# Substitutions in a minibinder against PRTRC system protein B

The target was PRTRC system protein B, or possibly a single domain of it.

Target sequence: MASEVDICNVALGHLGDTGNIASLYPPEGSAQAEHCARFYPMARDSLLTLHTWGFATRRVPLAQLQSDVPGWDYAYTFPTDTLTVLAVHAPNDPDPVAGGLFNPTHPYVCETNAAGNRTIYCNVPNAVMRGIFRVTSTERFTPLFTTALSWQLASMLAGPVIKGDEGRAEGKRCAQMMQAFLSQAVGHDTNQREAKPKFTPSGILARGAGIAHDG

Starting design, a 90-residue helical minibinder: SKRAIAREIAFVAAALAQASGDDPEDAMDDFEEDLDELIDRVASEPGNEDLLERLEEIKERFQELREDFTLDILMDLMERILQALVAFLS

The two are predicted to dock like this:
């Protein structure tokens, strides 16, 4: 299993850098470690946002607030580490992917309340939120996601590490490599969630839209 | 498509990160070009008005701050790009 330091060192390796960092939090006193500490969280969170990853998707009960907004019966606090709200469900709603049935969407809005806190407004009592959450534990990443992340980080490190025109060119190459591995990671994740017996492969549905698996 | 636009937003953030190197002017030119292409793509599709507004604000802020560009400004703009991505996919 790759650690955050391992992912950073793979990213530096993509750039041809033979120096390895030993520590990220805190960074040891090397320029490479400072660059990695700066860009790694953004590289990670950007990839986590780009797809509904099974390993990052959770259903969590929401903590209720007092609602004072007309038109919405309930207000709820955003759970800690929420990156993306995908849906609001009632506790008895079926799993959206289970059994082949699609749950109806419950209307909601996300707004900032007067105290400055992100708030979910809806008409569902005891609401459960399904969303994408920040995952910092690299043991939860899939191998293809980890590979895509190493290339995403390399694309951000290329300028500071290589420098000049060559650094910019390598940044673009690394971003292209990231996109290629991201597409594979998304396809693998989608296939795992759609692996049901005796069912039409998901590739037929995606091909019918004229857009390959990237969106 | 929504997913293709989201991947392009992430690509634009990576382009901006290049301006933290020792040749920031060329990297900033590349970033502005990539951002303009993204803005044009988003503007050509209906229903993306919030994203378009966020991207235009990022561009305006970049143009205002470009002459005295610092690492703090770079990190602020990258955070704004990530927030645009999060909002777009919410």
């Amino acid at each position: 299993m790759a650690s955050e330091v391992d992912i950073c060192n793979v990213a530096l390796g993509h750039l041809g850098d033979t120096g390895n960092i030993a520590s990220l939090y805190p960074p040891e006193g090397s320029a490479q470690a400072e660059h990695c500490a700066r860009f790694y969280p953004m590289a990670r969170d950007s990839l986590l946002t780009l797809h509904t990853w099974g390993f990052a998707t959770r259903r969590v009960p929401l903590a209720q607030l007092q609602s004072d907004v007309p038109g919405w019966d309930y207000a709820y606090t955003f759970p800690t580490d929420t990156l993306t709200v995908l849906a609001v469900h009632a506790p008895n709603d079926p799993d959206p992917v289970a059994g082949g049935l699609f749950n109806p969407t419950h209307p909601y809005v996300c707004e900032t309340n007067a105290a400055g806190n992100r708030t979910i407004y809806c008409n569902v009592p005891n609401a459960v939120m399904r969303g994408i959450f920040r995952v910092t534990s690299t043991e939860r990443f899939t191998p293809l996601f980890t590979t895509a992340l190493s290339w995403q980080l390399a694309s951000m490190l290329a300028g500071p590490v290589i420098k000049g025109d060559e650094g910019r060119a390598e940044g673009k190459r690394c971003a292209q490599m990231m996109q290629a591995f991201l597409s594979q990671a998304v396809g693998h994740d989608t296939n795992q969630r759609e692996a049901k017996p005796k069912f039409t492969p998901s590739g037929i549905l995606a091909r019918g839209a004229g857009i390959a698996h990237d969106g | 498509s929504k997913r293709a636009i989201a991947r392009e937003i992430a690509f634009v953030a990576a382009a901006l990160a290049q301006a933290s190197g020792d040749d920031p002017e060329d990297a900033m030119d590349d970033f502005e070009e990539d951002l303009d292409e993204l803005i044009d793509r988003v503007a050509s599709e209906p229903g993306n008005e919030d994203l378009l507004e966020r991207l235009e604000e990022i561009k305006e802020r970049f143009q205002e701050l470009r002459e005295d560009f610092t690492l703090d400004i770079l990190m602020d703009l990258m955070e704004r790009i990530l927030q645009a991505l999060v909002a777009f996919l919410s």

All structures here were modeled, and every effect on binding is a prediction rather than a measurement.

The binder met the target mainly through helices 1 and 4. On helix 1, A10 lay against target L50, F11 against target A175, and A17 against target F39 and M156. Binder R7 hydrogen-bonded to target S183, and Q18 to the target backbone at S155 and G159. On helix 4, binder L71, M75, M78, L82, L85 and L89 followed a target helix from R38 to L50. In the loop after helix 1 and on helix 2, binder D22, D23, D26 and D30 faced a patch bearing target K163, R168 and K172.

## 1. M75A

Binder M75, on helix 4, rested against target R38 and M42. In silico, M75A lowered affinity sharply relative to the starting design, and it was set aside. The variant had no reliable placement on the target. Alanine was probably too short to cover the surface that methionine had reached.

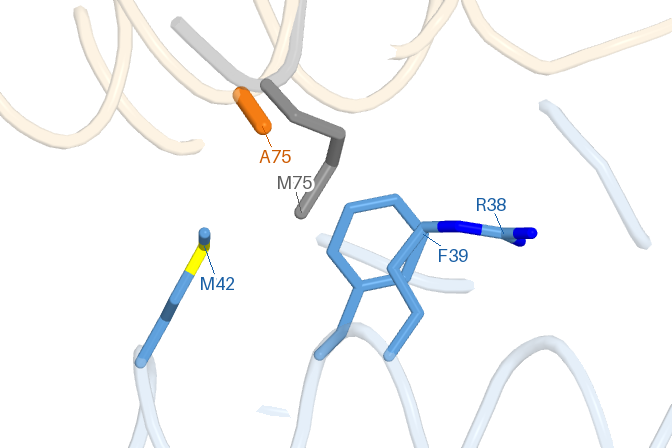
M75A beside target R38, F39 and M42, with the old side chain in gray, the new one in orange and target residues in blue. In every panel, a dashed line is a polar contact in that particular model; the text follows the consensus of the predictions, so the two can differ.

## 2. R7N

Binder R7, on helix 1, lay along target Q179 and hydrogen-bonded to target S183. R7N was predicted to come out level with the starting design, so arginine stayed. Asparagine only grazed target L50, Q179 and L182, which suggested that arginine's contacts added little net benefit.

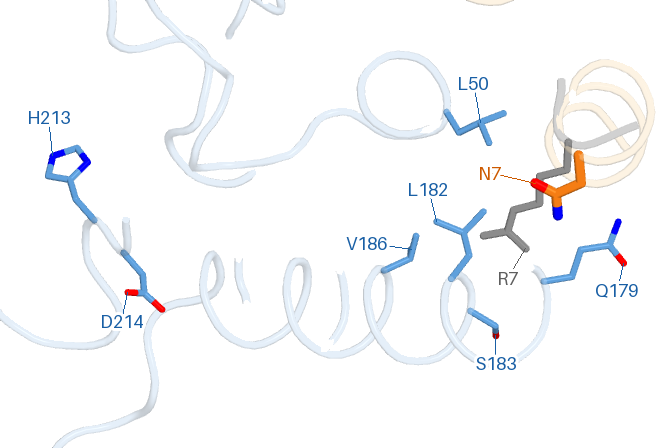
R7N with target L50, Q179, L182, S183 and V186.

## 3. F11D and L82T

Binder F11 on helix 1 touched target A175, and binder L82 on helix 4 touched target D45 and S46. Together, F11D and L82T gave a much poorer predicted binder than the starting design, and neither was kept. No trustworthy complex emerged. Trading nonpolar side chains for smaller polar ones may have weakened the packing of both helices, but the two effects could not be separated.

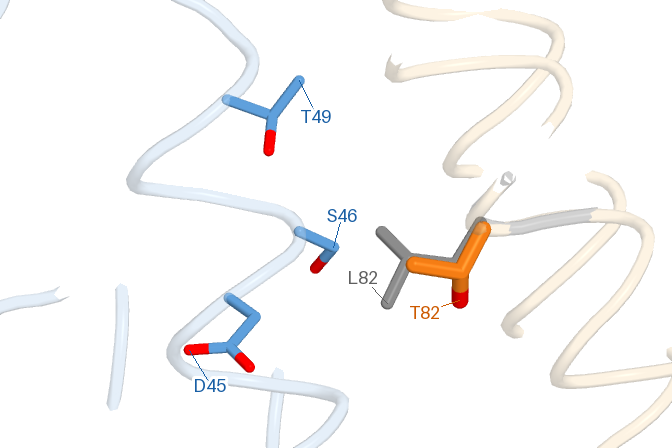
L82T near target D45, S46 and T49, with the variant laid onto the earlier design's pose.

## 4. A14T

Binder A14, on helix 1, scarcely reached target S155 and M156. With A14T the modeled grip on the target tightened, and this variant became the best design so far. Threonine sat firmly against both residues, its small branched side chain apparently filling space that alanine had left open.

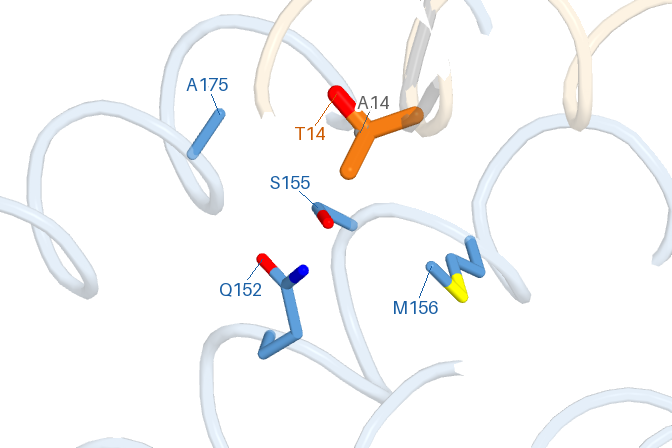
A14T among target Q152, S155, M156 and A175.

## 5. L82D

Binder L82 lay against target D45 and S46. In silico, L82D lowered affinity relative to the best design so far, and leucine was retained. Aspartate kept only a faint contact with target S46. The likely costs were lost packing and a negative charge brought near target D45.

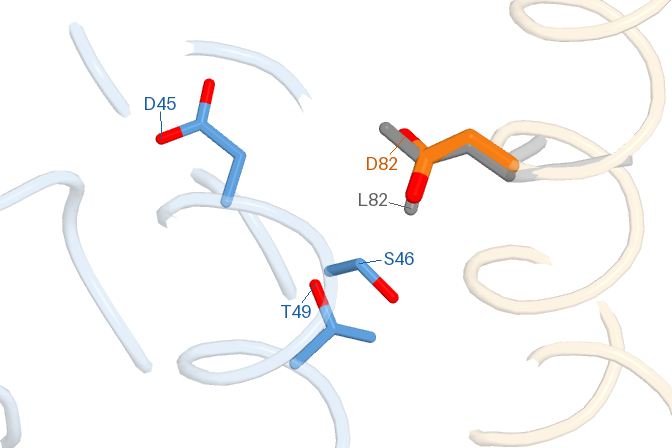
L82D opposite target D45, S46 and T49.

## 6. A17K

Binder A17, on helix 1, was tucked against target F39 and M156. A17K was predicted to fall far behind the best design so far and was dropped. The binder could not be placed with confidence. A long, charged lysine probably suited neither the size nor the chemistry of this nonpolar spot.

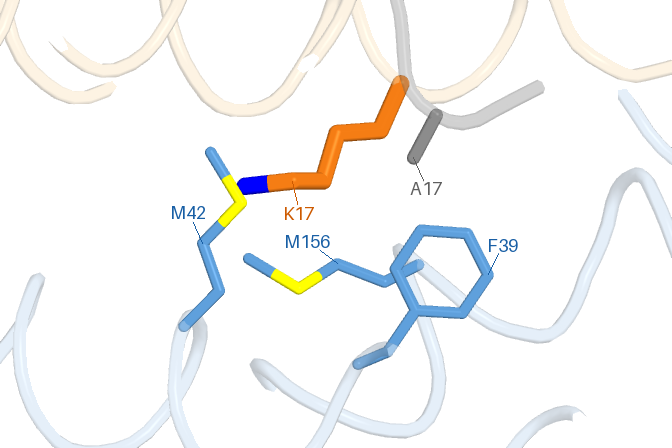
A17K with target F39, M42 and M156.

## 7. Q18T

Binder Q18, on helix 1, hydrogen-bonded to the backbone of target S155 and G159. Q18T made for a much poorer predicted binder than the best design so far, so glutamine stayed. The bound arrangement was uncertain. Threonine can form hydrogen bonds, but it probably lacked the reach to make these.

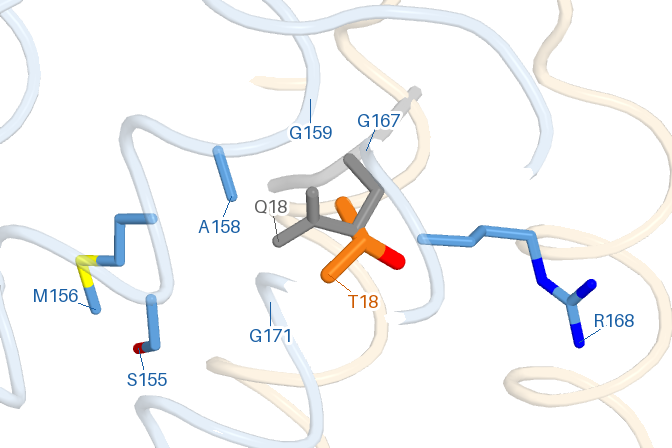
Q18T near target S155, M156, G159, R168 and G171.

## 8. A17R

Arginine replaced binder A17, the small residue against target F39 and M156. The computed grip loosened greatly compared with the best design so far, and alanine was kept. As with lysine, no dependable complex formed in the model, again suggesting little tolerance for a large, charged side chain here.

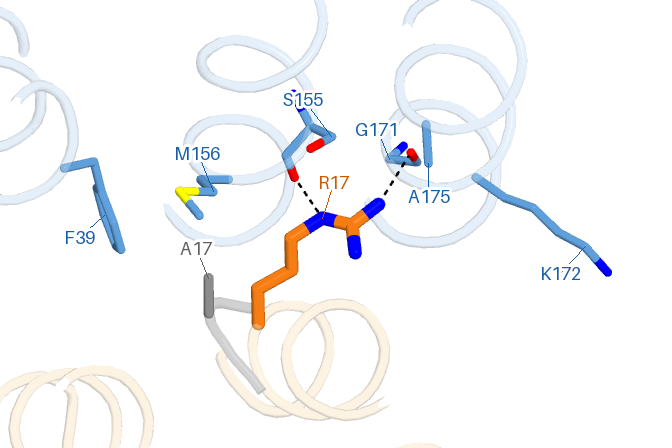
A17R with target F39, S155, M156, K172 and A175.

## 9. L74W

Binder L74, on helix 4, leaned on target F39. In silico, L74W cut affinity far below that of the best design so far, and it was discarded. No reliable contacts could be assigned. Tryptophan is also hydrophobic, so the size and shape of its rigid ring were the likelier problem.

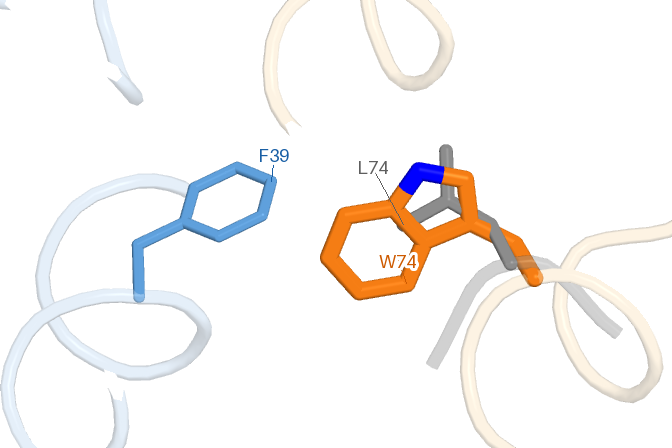
L74W beside target F39, with the variant superimposed on the earlier design's pose.

## 10. D23R and L82V

Binder D23, in the loop, sat close to the like charge of target D165, while binder L82 touched target D45 and S46. D23R with L82V was predicted to trail the best design so far by a wide margin, and both were dropped. The variant's position on the target was unresolved. Arginine might have eased repulsion from target D165 only to meet target R168, and valine might have fallen short of leucine's reach, but neither substitution was tried alone.

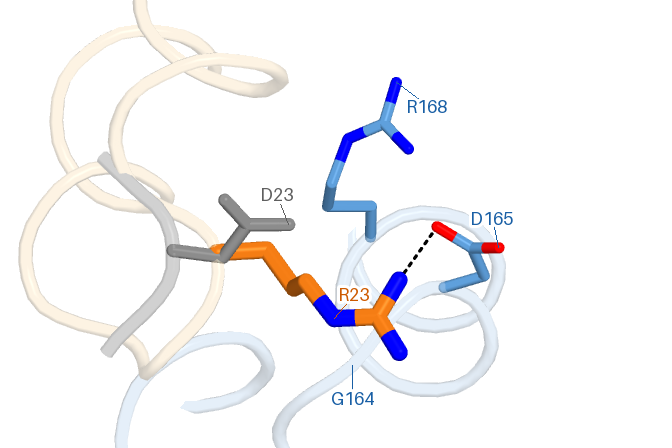
D23R near target G164, D165 and R168.

## 11. V86I

Binder V86, near the end of helix 4, just brushed target T49 and L83. V86I gave a better predicted binder than the best design so far and was carried forward with A14T. Isoleucine made fuller contact with both target residues. Its extra carbon probably closed a small gap while preserving valine's branched, nonpolar character.

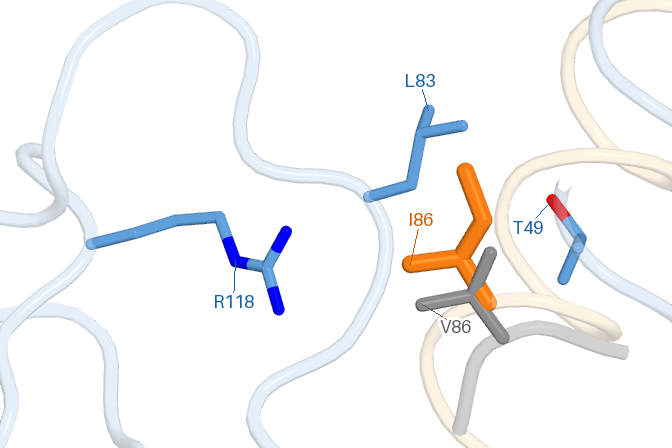
V86I with target T49, L83 and R118.

## 12. A13L

Binder A13, on helix 1, had no consistent contact with the target. With A13L the modeled grip tightened greatly, and the substitution joined the best design so far. Leucine reached target M42 and M156, plausibly burying nonpolar surface on both methionines. Elsewhere, binder F11 gained contact with target Q176, and binder D22 and S90 hydrogen-bonded to the backbone of target G164 and V85, respectively. The D22 bond had also been seen in the starting design.

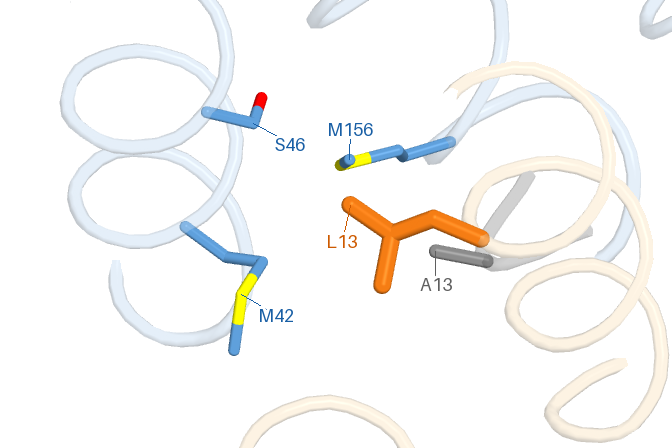
A13L facing target M42, S46 and M156.

## 13. Q18K

Lysine replaced binder Q18, the hydrogen-bond partner of the target backbone at S155 and G159. In silico, Q18K lowered affinity steeply relative to the best design so far, and it was not kept. Lysine only skimmed target S155, G159, R168, G171 and K172. Binder D22 gained a salt bridge to target K163, but the backbone bonds made by binder D22 and S90 were lost, as was the bridge from binder D30 to target K172. Taken with Q18T, this suggested that the site needed both the length and the amide of glutamine.

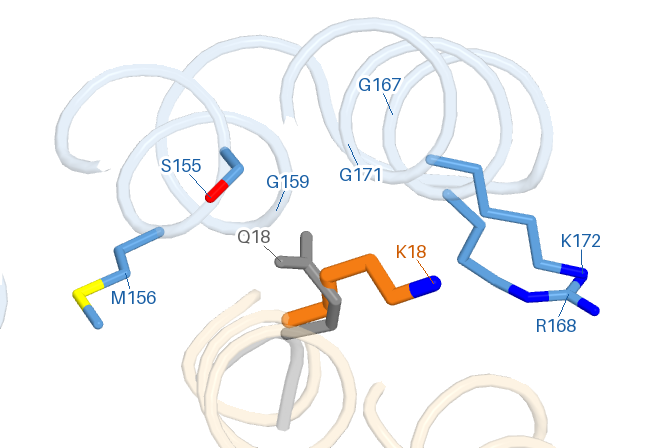
Q18K among target S155, G159, R168, G171 and K172.

## 14. S20A

Binder S20, at the end of helix 1, touched target F39. S20A was predicted to finish level with the best design so far, and serine stayed. Alanine kept that contact and added target P160. Meanwhile binder T14, D22 and D30 lost interactions with target M156, G164 and K172, respectively. The serine hydroxyl appeared dispensable.

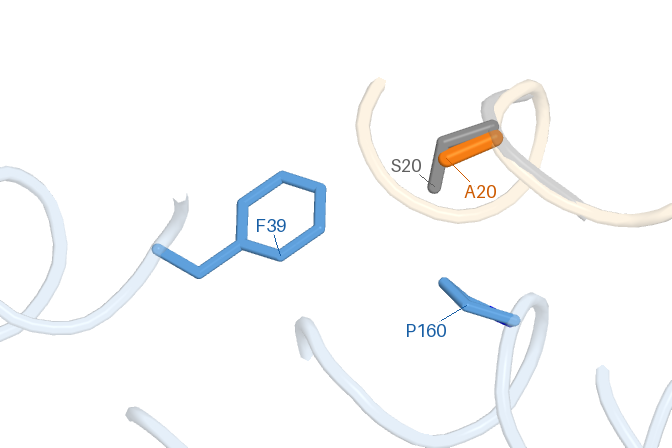
S20A beside target F39 and P160.

## 15. S20P and D23N

Binder S20 rested on target F39, and binder D23 lay near the negative charge of target D165. S20P with D23N gave a far poorer predicted binder than the best design so far, and the pair was set aside. Proline met target P160 instead of F39, and asparagine hydrogen-bonded to target D165. Binder T14 traded contact with target M156 for a hydrogen bond to target S155, and binder S90 lost its bond to target V85. Proline may have distorted the helix end, though its share of the loss was not isolated.

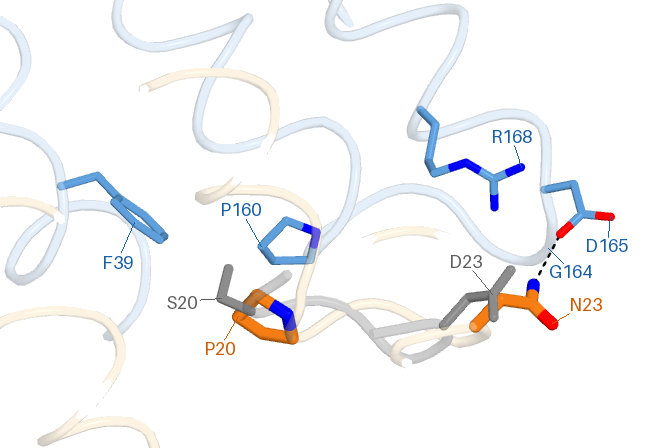
S20P and D23N with target F39, P160, G164, D165 and R168.

## 16. A6V

Binder A6, early in helix 1, made glancing contact with target L50. With A6V the computed grip loosened relative to the best design so far, so alanine remained. Valine engaged target L50 no more closely. Binder T14 gained contacts with target S155 and A175 but lost M156, binder L82 gained target T49, and binder L85 lost target L50. These mixed shifts did not clearly explain the result.

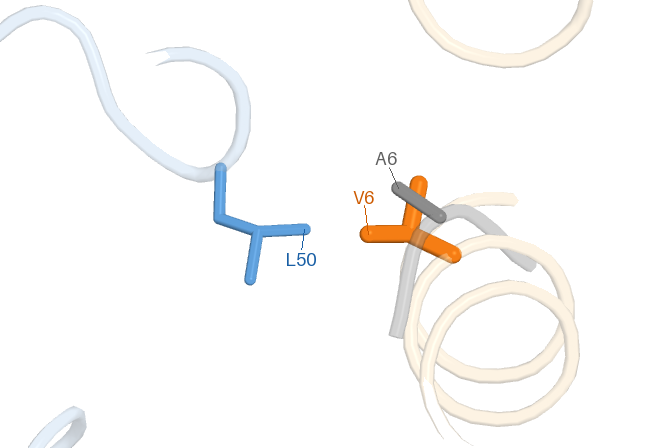
A6V next to target L50.

## 17. A10N and L85T

Binder A10 on helix 1 touched target L50, and binder L85 on helix 4 touched target T49 and L50. In silico, A10N with L85T raised affinity over the best design so far, and both were carried forward. Asparagine stayed against target L50 and added a hydrogen bond to target Q152, while threonine retained only target T49. The new bond may have helped, or the smaller threonine may have made room for asparagine, but the gain could be credited only to the pair.

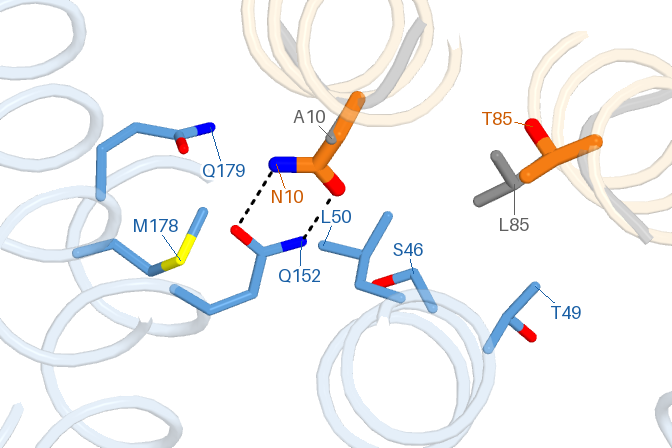
A10N and L85T with target S46, T49, L50, Q152, M178 and Q179.

## 18. D22E

Binder D22, in the loop, lay against target K163 and hydrogen-bonded to the backbone of target G164. D22E was predicted to come out even with the best design so far and was not adopted. Glutamate formed a salt bridge with target K163 instead. Binder A27 gained contact with target R168, while binder D23 lost both its salt bridge to R168 and its unfavorable closeness to target D165. The gains and losses probably offset each other.

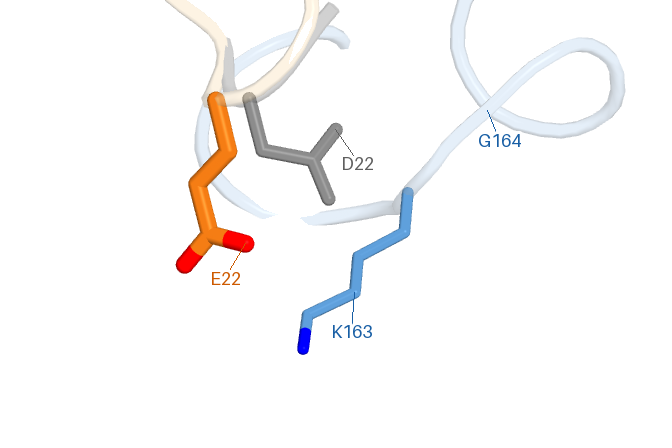
D22E beside target K163 and G164.

## The final design

The best design overall was variant 17, carrying A10N, A13L, A14T, L85T and V86I. It was predicted to bind far better than the starting design, and its interface was modeled with confidence.

Final sequence: SKRAIAREINFVLTALAQASGDDPEDAMDDFEEDLDELIDRVASEPGNEDLLERLEEIKERFQELREDFTLDILMDLMERILQATIAFLS

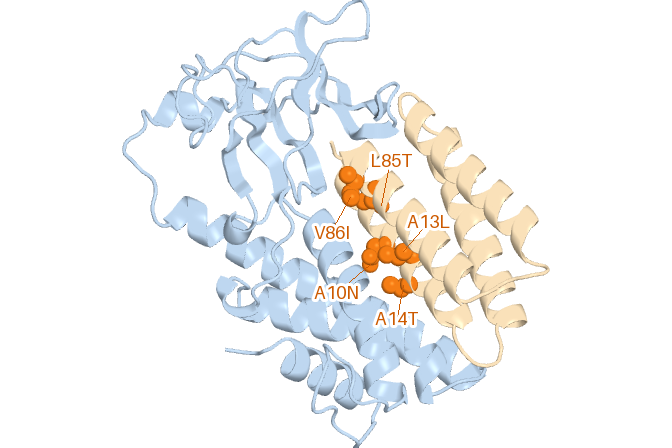
The whole final complex, with the target in pale blue, the binder in pale orange and the side chains that differ from the start as orange spheres.

## What this target wants from a binder

The predictions favored closely fitted packing around target F39, M42 and M156. On binder helix 1, that meant leucine at 13, threonine at 14 and a small alanine at 17. On helix 4, leucine was preferred to tryptophan at 74 and methionine to alanine at 75, while M78 covered the same patch but was never varied. Farther along, the models favored leucine at 82, against target D45 and S46, and isoleucine at 86, reaching target L83.

Among polar contacts, they favored glutamine at binder position 18 for bonding to the target backbone, and N10, bonded to target Q152, in combination with T85. Acidic binder residues at 22, 23, 26 and 30 complemented the basic patch at target K163, R168 and K172, although the value of their charge was never isolated. R7N, S20A and D22E were tolerated without predicted gain.

The predictions argued against long, charged side chains at binder position 17, threonine or lysine at 18, aspartate at 82 and valine at 6. They also disfavored F11D with L82T, D23R with L82V, and S20P with D23N, each judged only as a pair. Modestly larger side chains helped at 13, 14 and 86, where they made new or fuller contact with the target, but not at 6, where the contact stayed marginal.